Side-chain replacements in a nanobody against a Phycisphaerales nucleoid-associated protein

A binder to this site on a nucleoid-associated protein from Phycisphaerales faces two kinds of surface: a glycine loop that offers little but backbone, and helices where nonpolar side chains lie among charged ones. All structures and binding outcomes here are computational predictions, and none has been measured.

Target sequence: MFGIKNMGAIASLMGRKDEIKAAAEELGARIAELRIEGQAGGGACRVVVTGKQRVEKVELDPAVCAGLSASEDSRVQAQRLITEATNDALENCQNRIREMVEAEVKRLGLEDLIPAGGGGGLGSIGKLLG

Starting nanobody sequence: QVQLVESGGGLVQAGGSLRLSCAASGFTVSDADMAWYRQAPGKEREWVAAIAVLINIIRYADSVKGRFTISRDNAKNTVYLQMNSLKPEDTAVYYCNVQLRIEEYGIKHYWGQGTQVTVSA

The two are predicted to dock like this:
């Protein structure tokens, strides 16, 4: 009876179009306000990114700063830490956004409409409803 | 297979001391950035201390500076957190953490199960 189940879920979704759209917009605003830290080198390099995927801040321990000007090898190691901290921040931010989306989908009772492993589901449903 | 096992937690009176151990397997502690974190009930996990091996730096959170010491024993592949002058606000589950490079420019955090530290007034 997959067709009947899908028809019932779609009808329920259409009846809740304004609620779901408002929830997606609120969630998007909350995501945009995120400030998420990543780090490398035991915190010697810390990076803050926003939910809009912009780097907001890079903080370097004095030893990292010293490495940038000491030798070619020290410079390469310091640059590597900065790169790693930036990627850590981006990964943490993506994970936080995924958790927020999944929680909102669950709160709205929409788990059955989103395929397993689809992390952007609420936005996709909002787009479908149009 | 990366594994971190914390031990050494317990109940201690304020002003007392504890030494936490983090036994590591699946990597060499001398080649990795290792850290201790803690989480009190109802609070977010917070960083406590770290060893950054590439730049040979040890770092501490302001709240524990002068009281806690992070160290390692490479022969035992173990990292320690010596906690002195303990205060009730140090009560938390303490977690060992390692950052390992998994791909080009990618890192992954691994965590132990945690060990409870309770400091009574």
């Amino acid at each position: 009876m997959f067709g009947i189940k899908n028809m019932g879920a779609i009808a329920s979704l259409m009846g809740r179009k304004d609620e779901i759209k408002a929830a997606a917009e609120e969630l998007g605003a909350r995501i945009a306000e995120l400030r998420i830290e990543g780090q490398a080198g035991g915190g010697a390099c810390r990076v803050v990114v926003t939910g809009k995927q912009r780097v907001e801040k890079v903080e370097l321990d004095p030893a990292v700063c010293a490495g940038l000007s000491a030798s070619e090898d020290s410079r390469v190691q310091a640059q590597r830490l900065i790169t790693e901290a930036t990627n850590d921040a981006l990964e943490n931010c993506q994970n936080r956004i995924r958790e927020m989306v999944e929680a909102e989908v669950k709160r709205l009772g929409l788990e059955d409409l989103i395929p397993a492993g689809g992390g952007g589901g609420l936005g996709s449903i909002g787009k479908l409803l149009g | 297979q990366v594994q971190l096992v914390e031990s050494g937690g317990g109940l201690v009176q304020a002003g007392g001391s504890l030494r936490l151990s983090c036994a590591a397997s699946g990597f060499t502690v001398s080649d990795a950035d290792m850290a201790w974190y803690r989480q009190a009930p109802g609070k977010e996990r917070e960083w406590v201390a770290a060893i950054a091996v590439l730049i040979n730096i040890i770092r501490y959170a302001d709240s524990v500076k002068g009281r806690f010491t992070i160290s390692r024993d490479n022969a035992k592949n173990t990292v320690y957190l010596q906690m002195n002058s303990l205060k009730p606000e140090d009560t938390a589950v303490y977690y060992c953490n390692v950052q390992l490079r998994i791909e080009e420019y990618g890192i992954k955090h691994y965590w132990g199960q945690g060990t409870q530290v309770t400091v009574s007034a």

Residues are numbered sequentially along each chain, without an antibody scheme. Initially, the nanobody's CDR1 and CDR2 meet the target's G41–G43 loop, CDR2 also reaches A63 and L81, and CDR3 lies along the helix from R80 to D88. Every replacement is in the nanobody, and each mutant is built on and compared with the running best.

G106I, in CDR3, is predicted to be helpful. Glycine makes no steady contact, whereas isoleucine packs against target N87, and the neighbouring nanobody Y105 gains contact with target R80. The added surface, perhaps with a stiffer loop, may explain the gain. The replacement is kept.

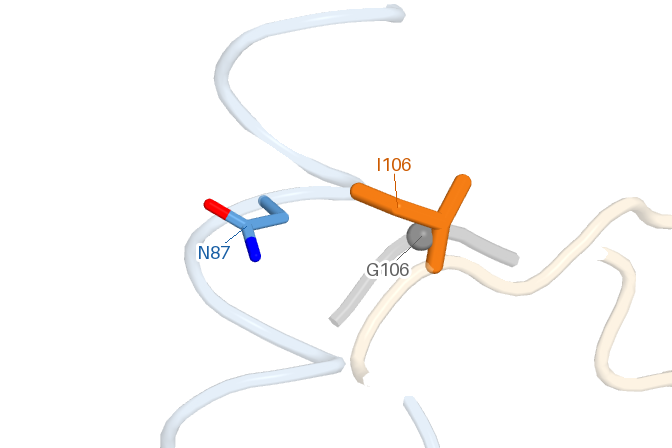
G106I beside target N87, with the old side chain gray, the new one orange and target residues blue. The close-ups each come from a single predicted structure, whose polar contacts are dashed; some don't hold up in repeat predictions, and the text doesn't count them.

R59H+N97S is predicted to be severely damaging, and no reliable bound arrangement emerges. In CDR2, R59 ordinarily hydrogen-bonds to the backbone of the target's glycine loop and forms a salt bridge with its D61, while N97 in CDR3 has no steady partner. Shorter, largely neutral histidine probably cannot do the same work, although N97S may contribute. Both are dropped.

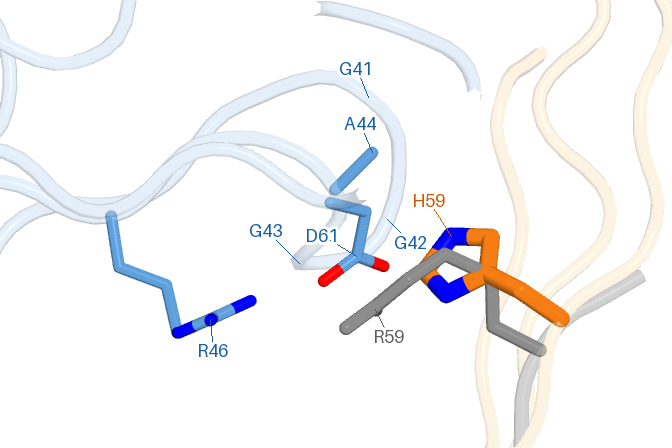
R59H with target G41–A44, R46 and D61.

I55L, in CDR2, is predicted to be advantageous. Isoleucine touches only target L81; leucine also packs against S74, Q77 and A78, and its backbone hydrogen-bonds to Q77. Moving the branch outward along the side chain apparently suits this helical surface, despite some lost contacts with target Q39 and G41. L55 is carried forward.

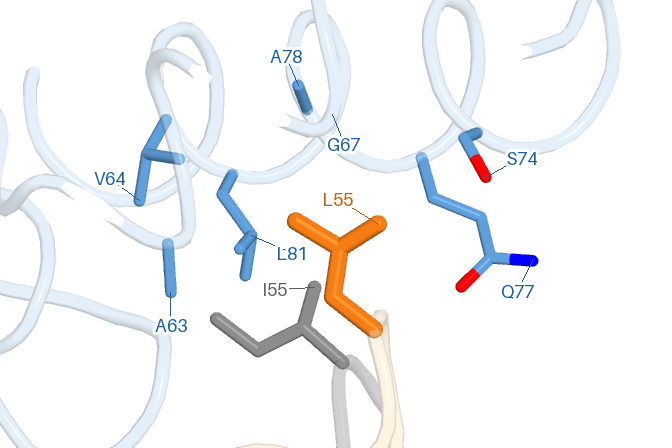
I55L among target residues including S74, Q77, A78 and L81.

For M34V+N97H, the predicted effect is helpful. Position 34 in CDR1 has no steady target contact before or after, and H97 only grazes target Q39. Nanobody D33 gains packing and a hydrogen bond at target G41, while L55 loses target L81 and nanobody Q99 loses a hydrogen bond to Q39. The benefit may be indirect and cannot be assigned to either replacement. Both enter the running best.

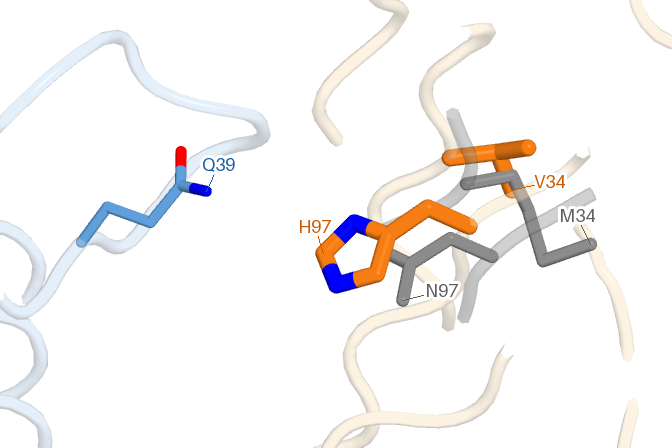
M34V+N97H with target Q39.

L55Y is predicted to be very harmful. Leucine at this stage packs against target V64, S74, Q77 and A78. Tyrosine keeps S74, hydrogen-bonding to its backbone, but trades the others for A63 and G67. The ring seems too large for leucine's place, and leucine stays.

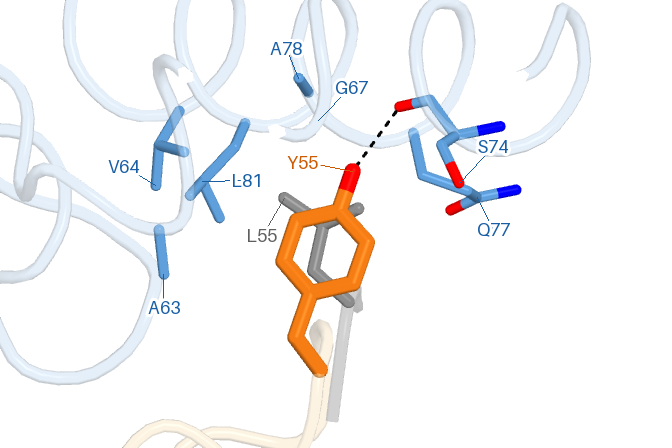
L55Y with target residues including A63, V64, G67, S74, Q77 and A78.

L54F+R101E is predicted to be damaging. In CDR2, L54 lies against target Q77, R80 and L81; phenylalanine leaves R80 and spreads to V64, S74 and A78, while nanobody L55 loses V64 and S74. In CDR3, the charge reversal exchanges a salt bridge with target E84 for one with R80 and puts two acids close together. Crowding, repulsion or both could be responsible, and neither replacement is kept.

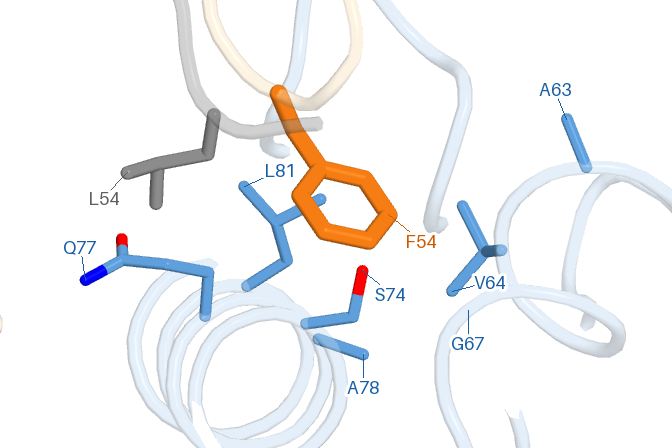
L54F with target residues including V64, S74, Q77, A78 and L81.

I107V, in CDR3, is predicted to be tolerated, with essentially no change. Valine loses target A40 but still packs against E84 and D88, suggesting that isoleucine's extra carbon adds little. The running best is unchanged.

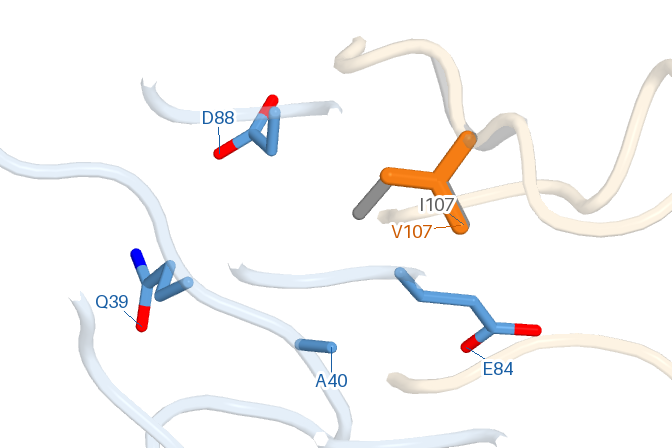
I107V with target Q39, A40, E84 and D88.

The prediction for L55V+Y105R is strongly harmful. Valine touches only target Q77 and L81 and lacks leucine's backbone hydrogen bond. R105 preserves tyrosine's packing on target R80 and T83 and its backbone bond to N87, but brings a positive charge close to R80. Shorter reach and repulsion are both plausible causes, and the pair is discarded.

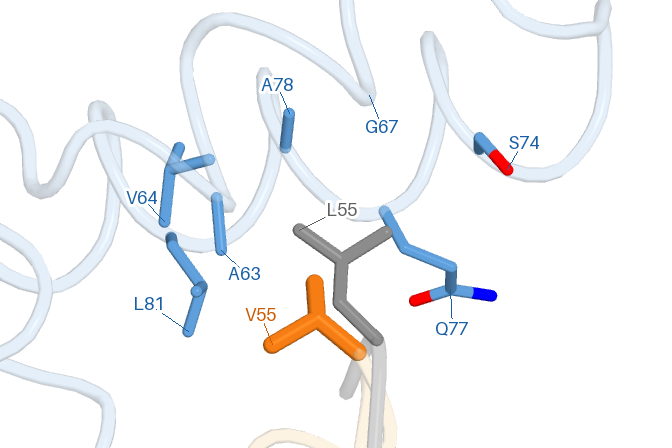
L55V with target residues including V64, S74, Q77, A78 and L81.

A52D+L54V, both in CDR2, is predicted to be harmful. Aspartate packs on target G41 as alanine does, but gains no partner for its charge. V54 keeps target Q77 and L81 without reaching R80, and nanobody L55 gains L81 but loses its backbone bond to Q77. Either replacement could carry the cost; neither is retained.

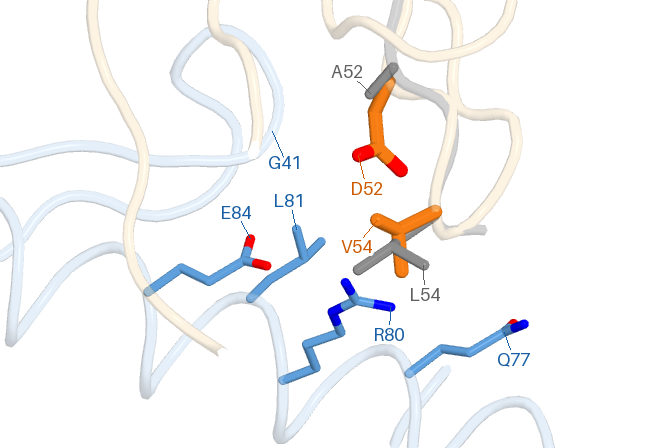
A52D+L54V with target G41, Q77, R80, L81 and E84.

R101I is predicted to be damaging. Isoleucine still packs against target E84 but cannot form arginine's salt bridge, and a few contacts shift elsewhere. The charge thus appears to matter beyond the packing, and R101 remains.

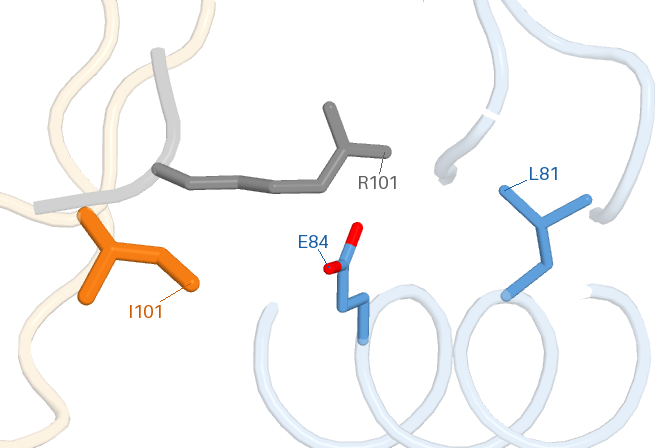
R101I with target L81 and E84.

L55E+E104I is predicted to do severe damage. Glutamate holds none of leucine's contacts with the target helices. In CDR3, E104 only brushes target R80, and isoleucine has no steady contact. A charge at the largely nonpolar patch is the likelier cause, though the effects are not separated. Both are dropped.

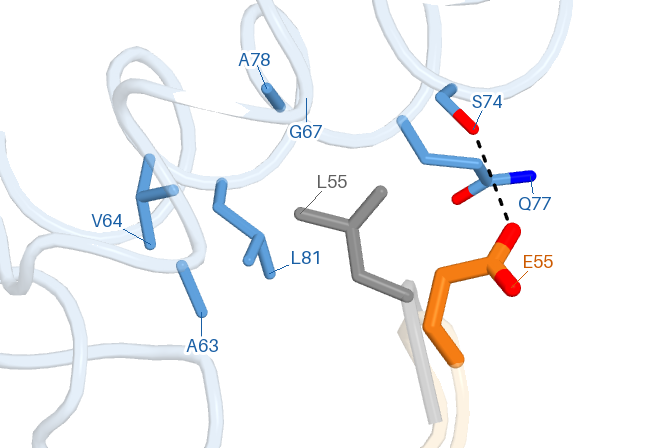
L55E with target residues including V64, S74, Q77 and A78.

I107V+H109N, both in CDR3, is predicted to be advantageous. Valine again keeps target E84 and D88 while losing A40. Asparagine retains histidine's hydrogen bond to D88 without its packing, and nanobody L55 regains target L81 as other contacts rearrange. Since I107V alone makes no difference, the gain points to H109N, at least alongside valine, though the contacts do not clearly explain it. The pair joins the running best.

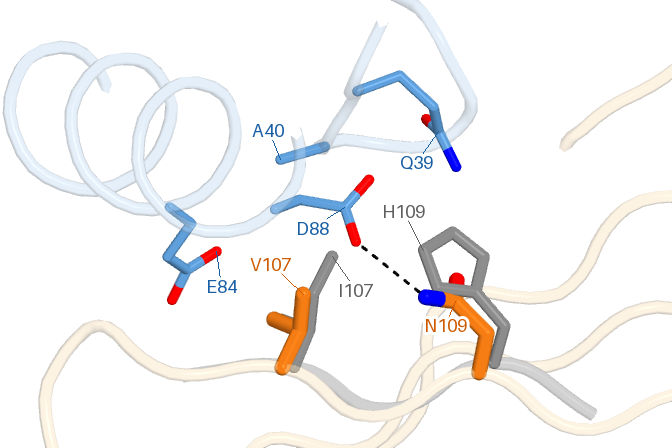
I107V+H109N with target Q39, A40, E84 and D88.

L54Q+L55R is predicted to be very damaging, leaving no dependable model of the complex. The two leucines together cover the target helix from S74 to L81, and a polar and a charged side chain are presumably poor substitutes for that nonpolar surface. The leucines stay.

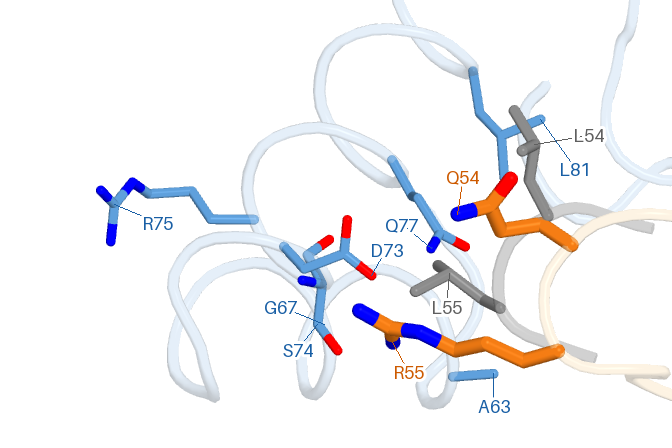
L54Q+L55R, laid onto the earlier design's pose, with target residues including S74, R75, Q77 and L81.

With R59F+Q99H, the predicted harm is large, and again no trustworthy placement is found. Phenylalanine can supply neither arginine's hydrogen bond to target G42 nor its salt bridge with D61. The other replacement removes a CDR3 glutamine that packs on target Q39 and bonds to its backbone. Either loss may matter, and both replacements are discarded.

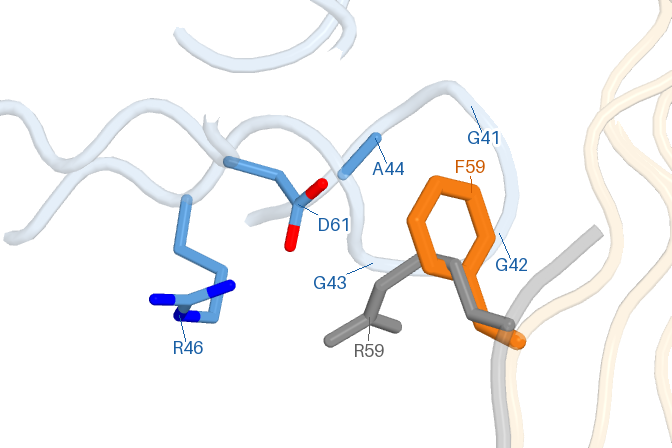
R59F with target G41–A44, R46 and D61.

L55A is predicted to be severely harmful. Alanine keeps no steady contact where leucine meets target S74, Q77, A78 and L81, and nanobody L54 loses target R80. A methyl group seems too short to reach the helix, so leucine is retained.

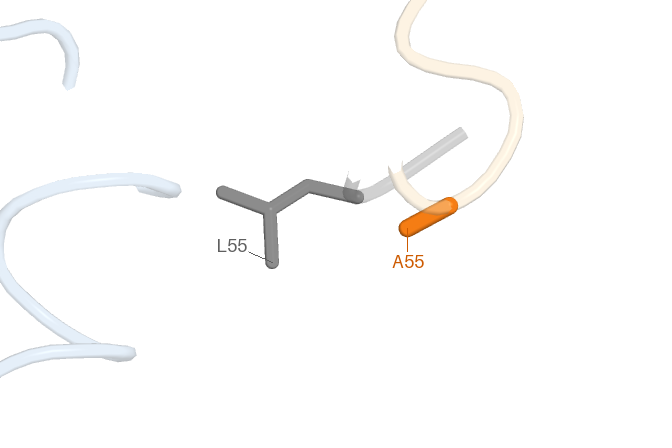
L55A, with the old binder laid onto the new pose and no target residue close enough to be drawn.

R59W+V107K is predicted to be strongly damaging. Tryptophan packs along target G41–A44 but lacks the hydrogen bond to G42 and the salt bridge with D61. Lysine gains a salt bridge with target E84 but leaves D88, and nanobody R101 loses its packing on E84. The new contacts apparently do not make up for the old, and neither replacement is kept.

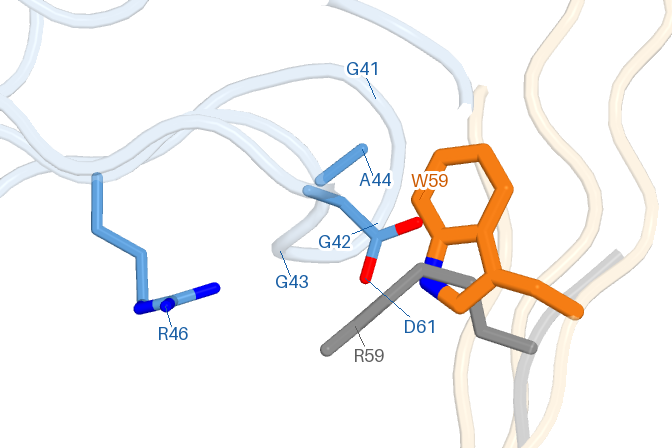
R59W with target G41–A44, R46 and D61.

The best design overall carries M34V+I55L+N97H+G106I+I107V+H109N. It is predicted to bind far better than the starting nanobody, with a confidently modelled interface.

Final nanobody sequence: QVQLVESGGGLVQAGGSLRLSCAASGFTVSDADVAWYRQAPGKEREWVAAIAVLLNIIRYADSVKGRFTISRDNAKNTVYLQMNSLKPEDTAVYYCHVQLRIEEYIVKNYWGQGTQVTVSA

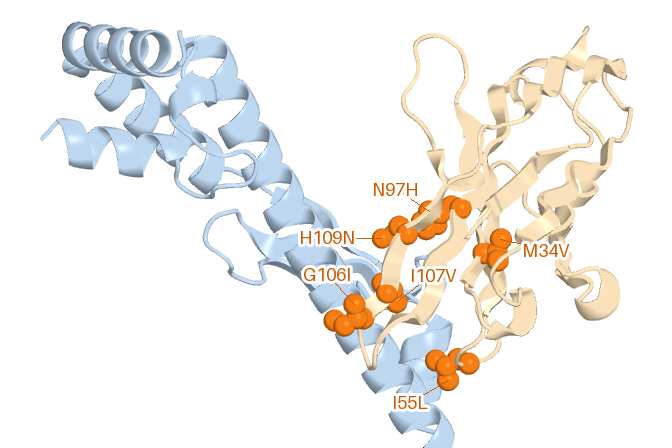
The final complex, with the target pale blue, the nanobody pale orange and side chains that differ from the start as orange spheres.

Against the target's S74–L81 helix, the predictions favor a medium-sized nonpolar side chain at nanobody position 55. Leucine outperforms isoleucine, tyrosine and alanine, and mutants containing valine, glutamate or arginine there also fare badly. At the glycine loop, they favor keeping R59, which joins backbone hydrogen bonding to a salt bridge with target D61, with nanobody D33, A50, A52 and Q99 supplying nearby contacts. L54 and R59 both look worth preserving, although each is replaced only alongside another residue.

Along the target's R80–D88 stretch, the predictions favor a positive R101 facing E84, Y105 over R80 and T83, isoleucine rather than glycine at 106, valine or isoleucine at 107, and asparagine at 109 to hydrogen-bond with D88. They argue against shrinking, enlarging or charging position 55, putting a ring in place of R59, and giving up the charge at 101.